Reading a Nanobody Interface, One Mutant at a Time

The target is a DUF2147 domain-containing protein from Cupriavidus.

Target sequence: MDRIRLLLLLTFTALHPLAWAAELSESDAGTYEWLKEDRTPMGVLYRFSRSGNKWVAFGKLPGKDWKAVSCDPGCEYRNSTAKEIQTYFPPSFREHNELACIQNMAQVFCRFTPVNEPRSRGYIFIVLVTGKPLPVRTRRLN

Starting nanobody, numbered sequentially along the chain: QVQLQESGGGLVQPGGSLRLSCAASGTIISLIPMGWYRQAPGKERELVASITPYDRKYYAESVEGRFTISRDNVKNTLYLQMNSLKPEDTAMYYCRDFIFLSWGQGTQVTVSS

Computed backbone of the complex, before any changes:
């Protein structure tokens, strides 16, 4: 009885908690900027916040006001599935980082947390509508 | 607010050419991904071509080699050059901003023999 319960706990811990524990939370709400490949600012800003149980986003371009990232139904953010995350990131990155992502039809926003250095977490956007997923390095501003 | 205005559609014979334009305001097309979609009657909208701020371009397999996406950053205008048009290209064509997810009103392309 006790050996079977212990094995089941270890099995469930290995199979289930990582996939369900990797979600964005209120602490990930903030303002982010897109970076060029050389890590200098690109000038595109995003602001993410929670509204109830949903994520909302605003975008800003240089010299323009903040505007909602919105469209008809179908542009709402949802949690990315484990299978979707596998298509965005190579196995070596996935092995070394805990990933939590939200997405809509056009883009993915991910937190990555290095398993060996959890305080060095970072964020990345992925543009989906370019035919191939296009990763965009980001920096959190606040 | 983002405003996208498509133009340049029309009626053309198979093998003909058209150039679609999308004049943008309230956004900066040089800094964001942009794209062209089409919707044939009874079909869902499908991505036809896209362009990134890094000038990386994508084309759907059905139009590759015949269509060319481009932009004029000074005029803030996106283009779709469509050559060797086929009846299957008949659709309403829309441009789209991939930051704010805005659509234009569309321009009709009809290819008939």

Every structure and every binding outcome below is a prediction drawn from modelled complexes of target and binder, not a measurement.

1. If the starting design, the first incumbent, takes on F to V at position 98 and F to N at position 100, its engagement with the target will likely be badly impaired. Both residues sit in CDR3. In the incumbent, F98 lies against target V129, and F100 covers G59, L61 and K67. The mutant has no reliable modelled placement, so its new contacts cannot be read. Losing two aromatic rings at once may be the cause, but the pair is not separated. The incumbent stays.

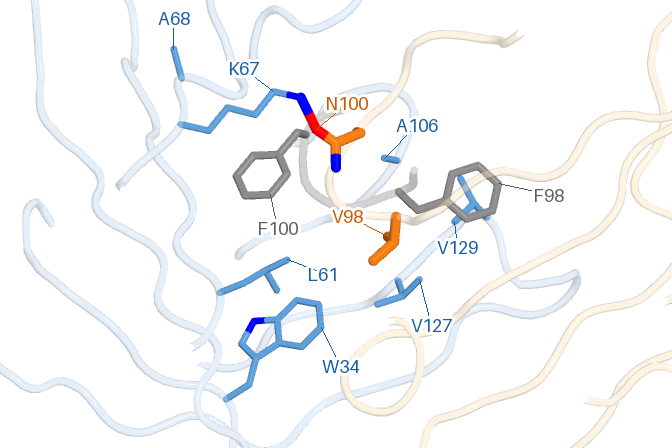
Close-up of F to V at position 98 and F to N at position 100, with old side chains gray, new ones orange, and target residues including L61, K67 and V129 blue. Each close-up shows one of several predicted models, with close polar atoms joined by dashes; the text counts only contacts that most of the models share.

2. For the mutant with R to W at position 96, the interface with the target is predicted to bind better. This CDR3 arginine hardly reaches target C71, C75 and M105, whereas W96 rests on M105 and A106. Nearby, binder S50 and Y58 gain contacts with V129, T130 and K132. Tryptophan's larger nonpolar surface probably suits M105 and A106. The substitution is carried forward.

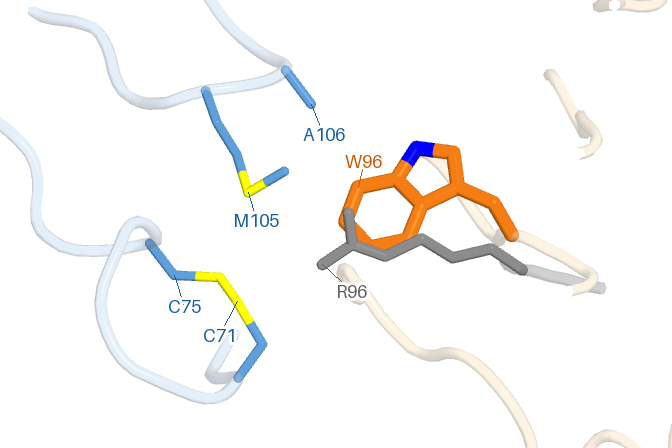
Close-up of R to W at position 96, near target C71, C75, M105 and A106.

3. The predicted change in binding for Y to D at position 54 with L to F at position 101 is a large decrease. In the incumbent, Y54 in CDR2 lies over target K36, and L101 in CDR3 fits against V69, C71, C75 and Q107. The model finds no dependable pose for the mutant. Aspartate gives up an aromatic ring and phenylalanine is bulkier than leucine; either could contribute, and the result does not say which. The incumbent stays.

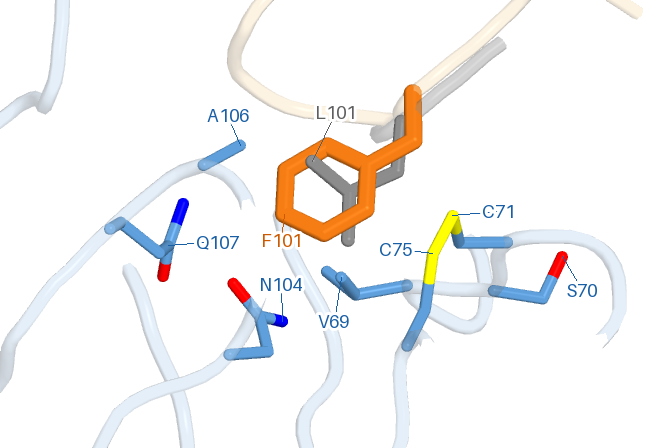
Close-up of L to F at position 101, near target V69, C71, C75 and Q107.

4. If the incumbent takes on I to F at position 99, its engagement with the target will likely be enhanced. I99, in CDR3, touches target W34 and Y46. F99 keeps both, adds V44, G59 and L61, and retains the backbone hydrogen bonds to Y46 and Q107. Binder V2 loses K67, evidently a tolerable cost. The likely reason is the larger aromatic side chain, which covers more of this mostly nonpolar surface. F99 joins the incumbent.

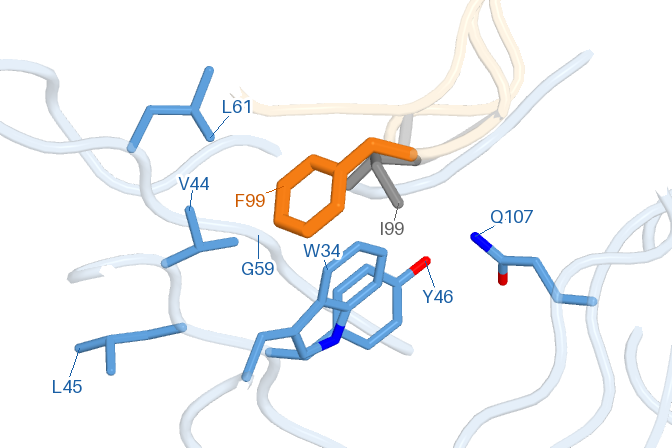
Close-up of I to F at position 99, near target W34, V44, Y46, G59 and L61.

5. For the mutant with F to I at position 98 and L to H at position 101, the interface with the target is predicted to bind worse. I98 keeps V129 but loses A106, V127 and a backbone hydrogen bond to Q107. H101 exchanges V69, C71, C75 and Q107 for S70 and A106. New Y54 contacts with L35 and E37 do not make up the difference. Polar histidine probably suits the nonpolar part of this site less well than leucine, though the two substitutions are not separated. The incumbent stays.

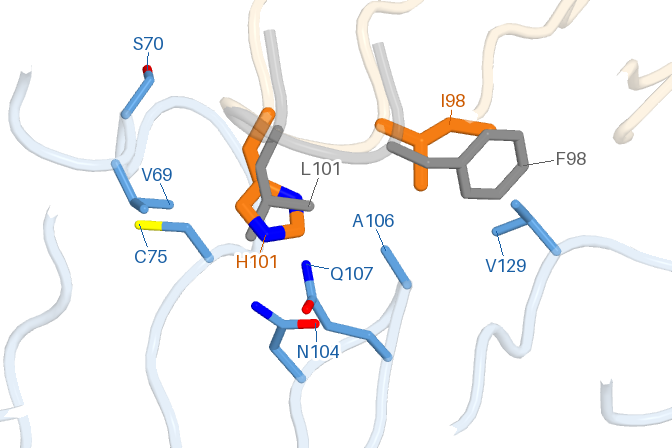
Close-up of F to I at position 98 and L to H at position 101, near target V69, C75, A106 and V129.

6. The predicted change in binding for P to K at position 33 with F to L at position 100 is a large decrease. P33, in CDR1, sits against target W34 and V127; F100 covers G59, L61 and K67 and shares a backbone hydrogen bond with S70. No trustworthy pose emerges for the mutant. A charged lysine facing W34 and V127 is a plausible culprit, but the loss of the F100 ring may matter too. The incumbent stays.

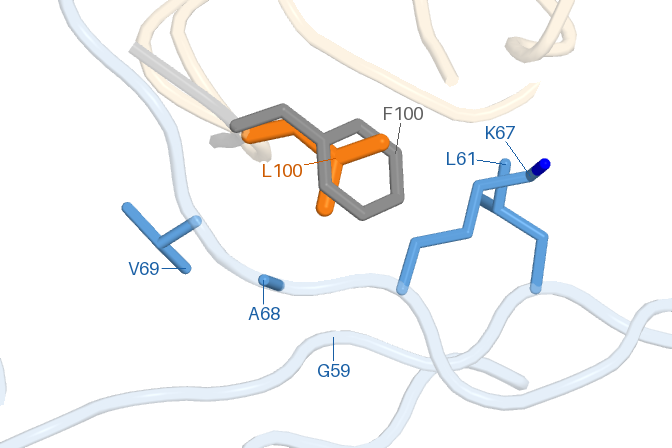
Close-up of F to L at position 100, near target G59, L61 and K67.

7. If the incumbent takes on P to L at position 33 and P to W at position 53, its engagement with the target will likely be impaired. L33 swaps target W34 for V129 while keeping V127. W53, in CDR2, keeps M42 and adds W34 and V136. Elsewhere, S50 and F98 lose V129, and the R56 salt bridge with E37 disappears. The bulkier side chains may disturb their neighbours, so local gains do not guarantee a better whole. The incumbent stays.

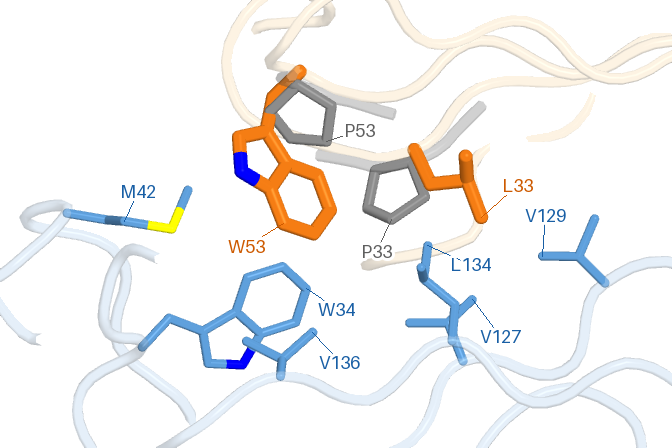
Close-up of P to L at position 33 and P to W at position 53, near target W34, M42, V127 and V136.

8. For the mutant with Y to D at position 54 and F to I at position 99, the interface with the target is predicted to bind worse. D54 makes no steady contact, despite a charge opposite to that of K36. I99 gives up V44, G59 and L61, and R56 loses its salt bridge with E37. Mutant 4 already shows the predicted cost of isoleucine at 99; what D54 adds is unclear. The incumbent stays.

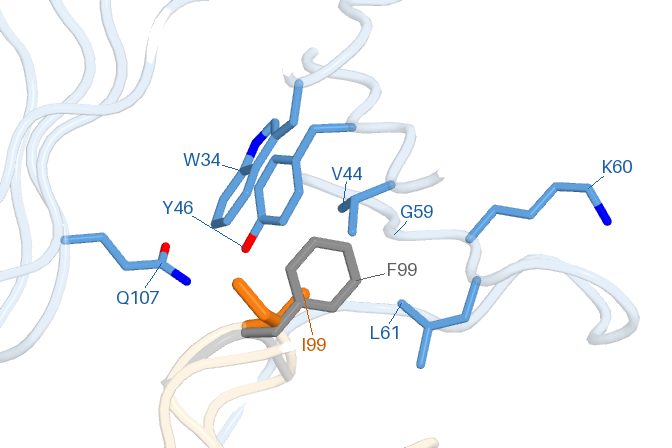
Close-up of F to I at position 99, near target W34, V44, G59 and L61.

9. The predicted change in binding for Y to T at position 58 with F to I at position 99 is a decrease. T58, in CDR2, keeps target T130 and its side chain hydrogen bonds to that residue's backbone, but it loses V129. I99 again covers less than F99. The smaller side chain at 99 is enough to account for a loss, so T58 cannot be judged by itself. The incumbent stays.

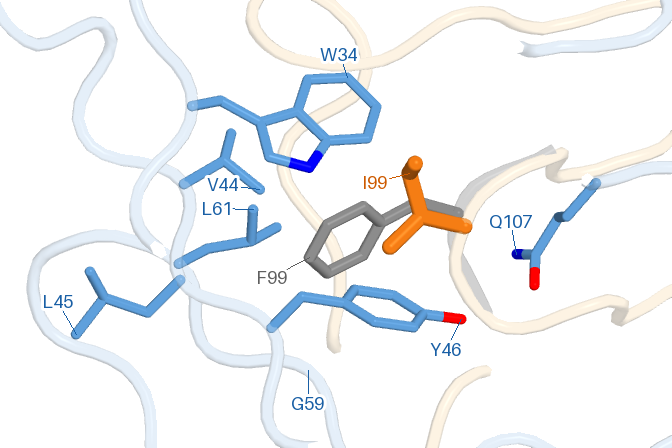
Close-up of F to I at position 99, near target W34, V44, Y46 and L61.

10. If the incumbent takes on L to V at position 31 and T to R at position 52, its engagement with the target will likely be impaired. V31, in CDR1, moves from target P62 to V44. R52, in CDR2, keeps L134 and adds T130, but P33 loses W34, while L47 and S50 lose V129. Arginine's charge finds no acidic partner among its contacts, a possible weakness, though the effects remain joined. The incumbent stays.

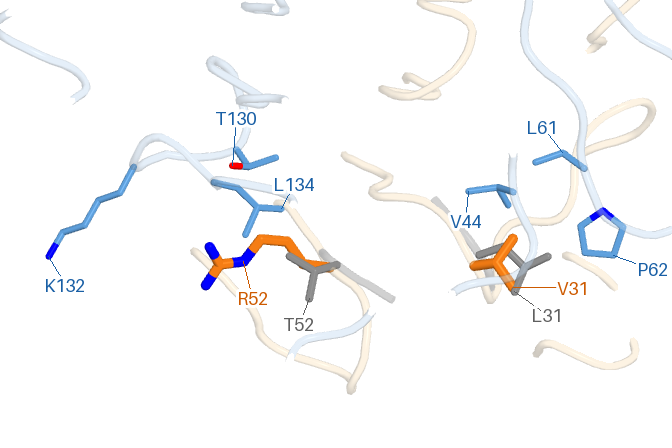
Close-up of L to V at position 31 and T to R at position 52, near target V44, P62, T130 and L134.

11. For the mutant with I to T at position 28 and F to I at position 99, the interface with the target is predicted to bind far worse. I28, in CDR1, rests on target L61 and K64; T28 hardly reaches either. I99 loses V44, G59 and L61, and the R56 salt bridge with E37 goes too. Both substitutions shrink nonpolar cover around L61, which may explain the size of the drop. The incumbent stays.

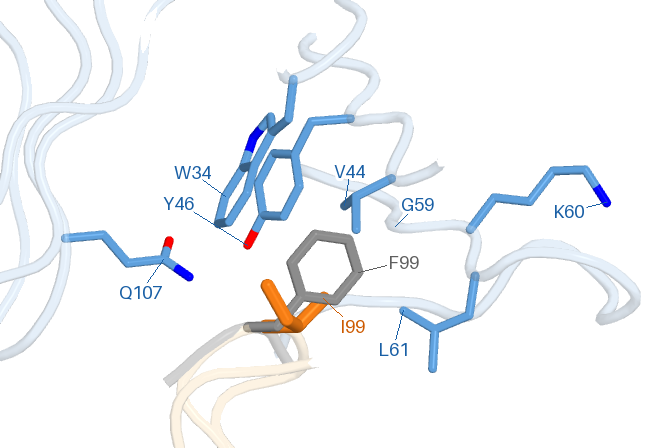
Close-up of F to I at position 99, near target W34, V44, G59 and L61.

12. The predicted change in binding for G to D at position 26 with T to V at position 52 is an increase. G26, in CDR1, scarcely meets target K67, while D26 forms a salt bridge with it. V52 keeps the contact with L134 that T52 had. Opposite charges at 26 offer the clearer explanation, but neither substitution is tested alone. Both are carried forward.

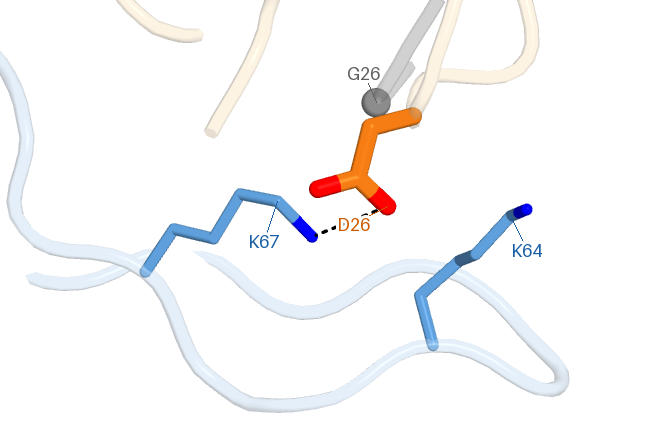
Close-up of G to D at position 26, near target K64 and K67.

13. If the incumbent takes on W to R at position 96, its engagement with the target will likely be impaired. This reverses mutant 2. R96 still touches target M105 but loses A106; S50 loses its hydrogen bond to T130, Y58 loses K132, and W103 loses M105. The smaller nonpolar surface of arginine again fits the result. The incumbent stays.

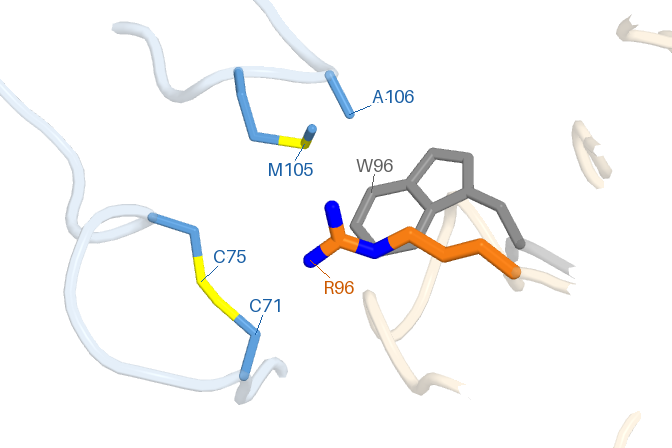
Close-up of W to R at position 96, near target M105 and A106.

14. For the mutant with W to R at position 96 and F to T at position 100, the interface with the target is predicted to bind better. R96 keeps only M105, and T100 keeps K67 but loses G59, L61 and the backbone bond with S70. The S50 side chain gains a hydrogen bond to the backbone of V129. Since R96 alone is predicted to hurt, T100 appears to more than compensate in this setting. The contacts do not clearly explain why. Both substitutions are carried forward.

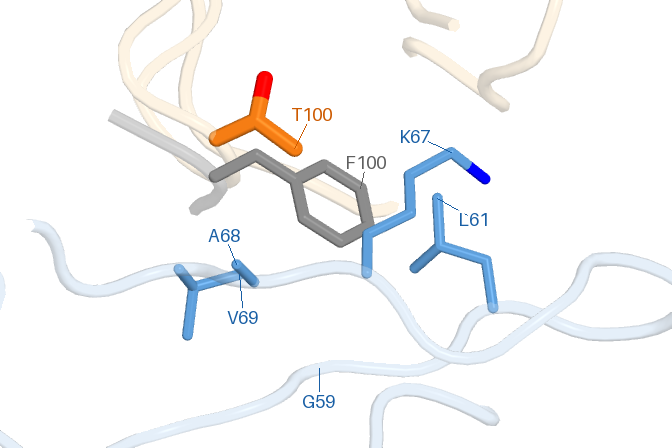
Close-up of F to T at position 100, near target G59, L61 and K67.

15. The predicted change in binding for F to S at position 99 is a large decrease. F99 covers target Y46, G59, K60, L61 and V69; S99 only grazes Y46 and V69. V2 and T100 also lose K67, and I28 loses K64. A small polar side chain probably cannot replace the aromatic surface. The incumbent stays.

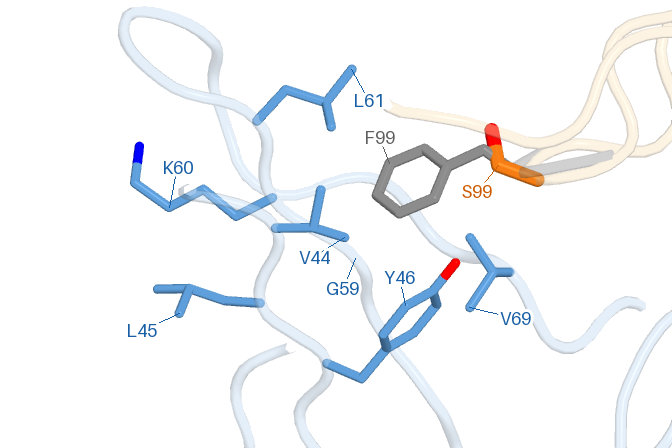
Close-up of F to S at position 99, near target Y46, G59, K60, L61 and V69.

The overall best is therefore mutant 14, predicted to bind far better than the starting design, with a confidently modelled interface. It differs from the start by D26, V52, F99 and T100; position 96 is arginine once more.

Final sequence: QVQLQESGGGLVQPGGSLRLSCAASDTIISLIPMGWYRQAPGKERELVASIVPYDRKYYAESVEGRFTISRDNVKNTLYLQMNSLKPEDTAMYYCRDFFTLSWGQGTQVTVSS

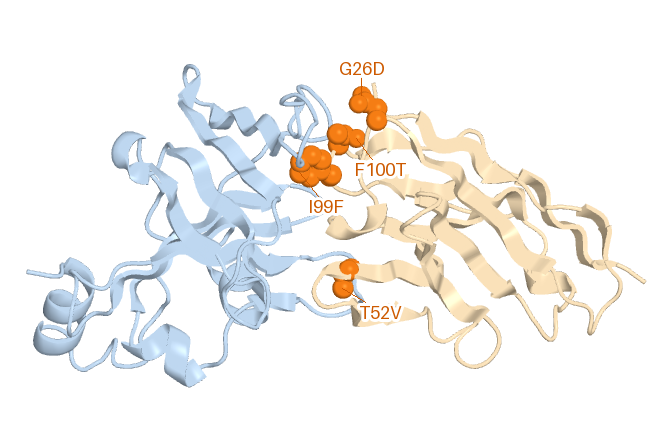
The whole final complex, with the target pale blue, the binder pale orange, and the side chains that differ from the start shown as orange spheres.

What does this target want from a binder? The predictions favor a large aromatic side chain at position 99, over Y46, G59 and L61; this is the best-supported lesson, since isoleucine is weaker and serine much weaker. They also favor aspartate at 26 to pair with K67, and valine at 52 against L134, though those two arrive together.

Nonpolar residues at 28, 98 and 101 and proline at 33 look worth keeping, as does tyrosine at 54. Every mutant that changes them is predicted to be worse, but always alongside a second substitution. Positions 96 and 100 depend on context: tryptophan at 96 helps beside F100, yet arginine at 96 with threonine at 100 does better still. The predictions advise against small polar residues at 99, and give reason for caution with lysine at 33, arginine at 52 and aspartate at 54.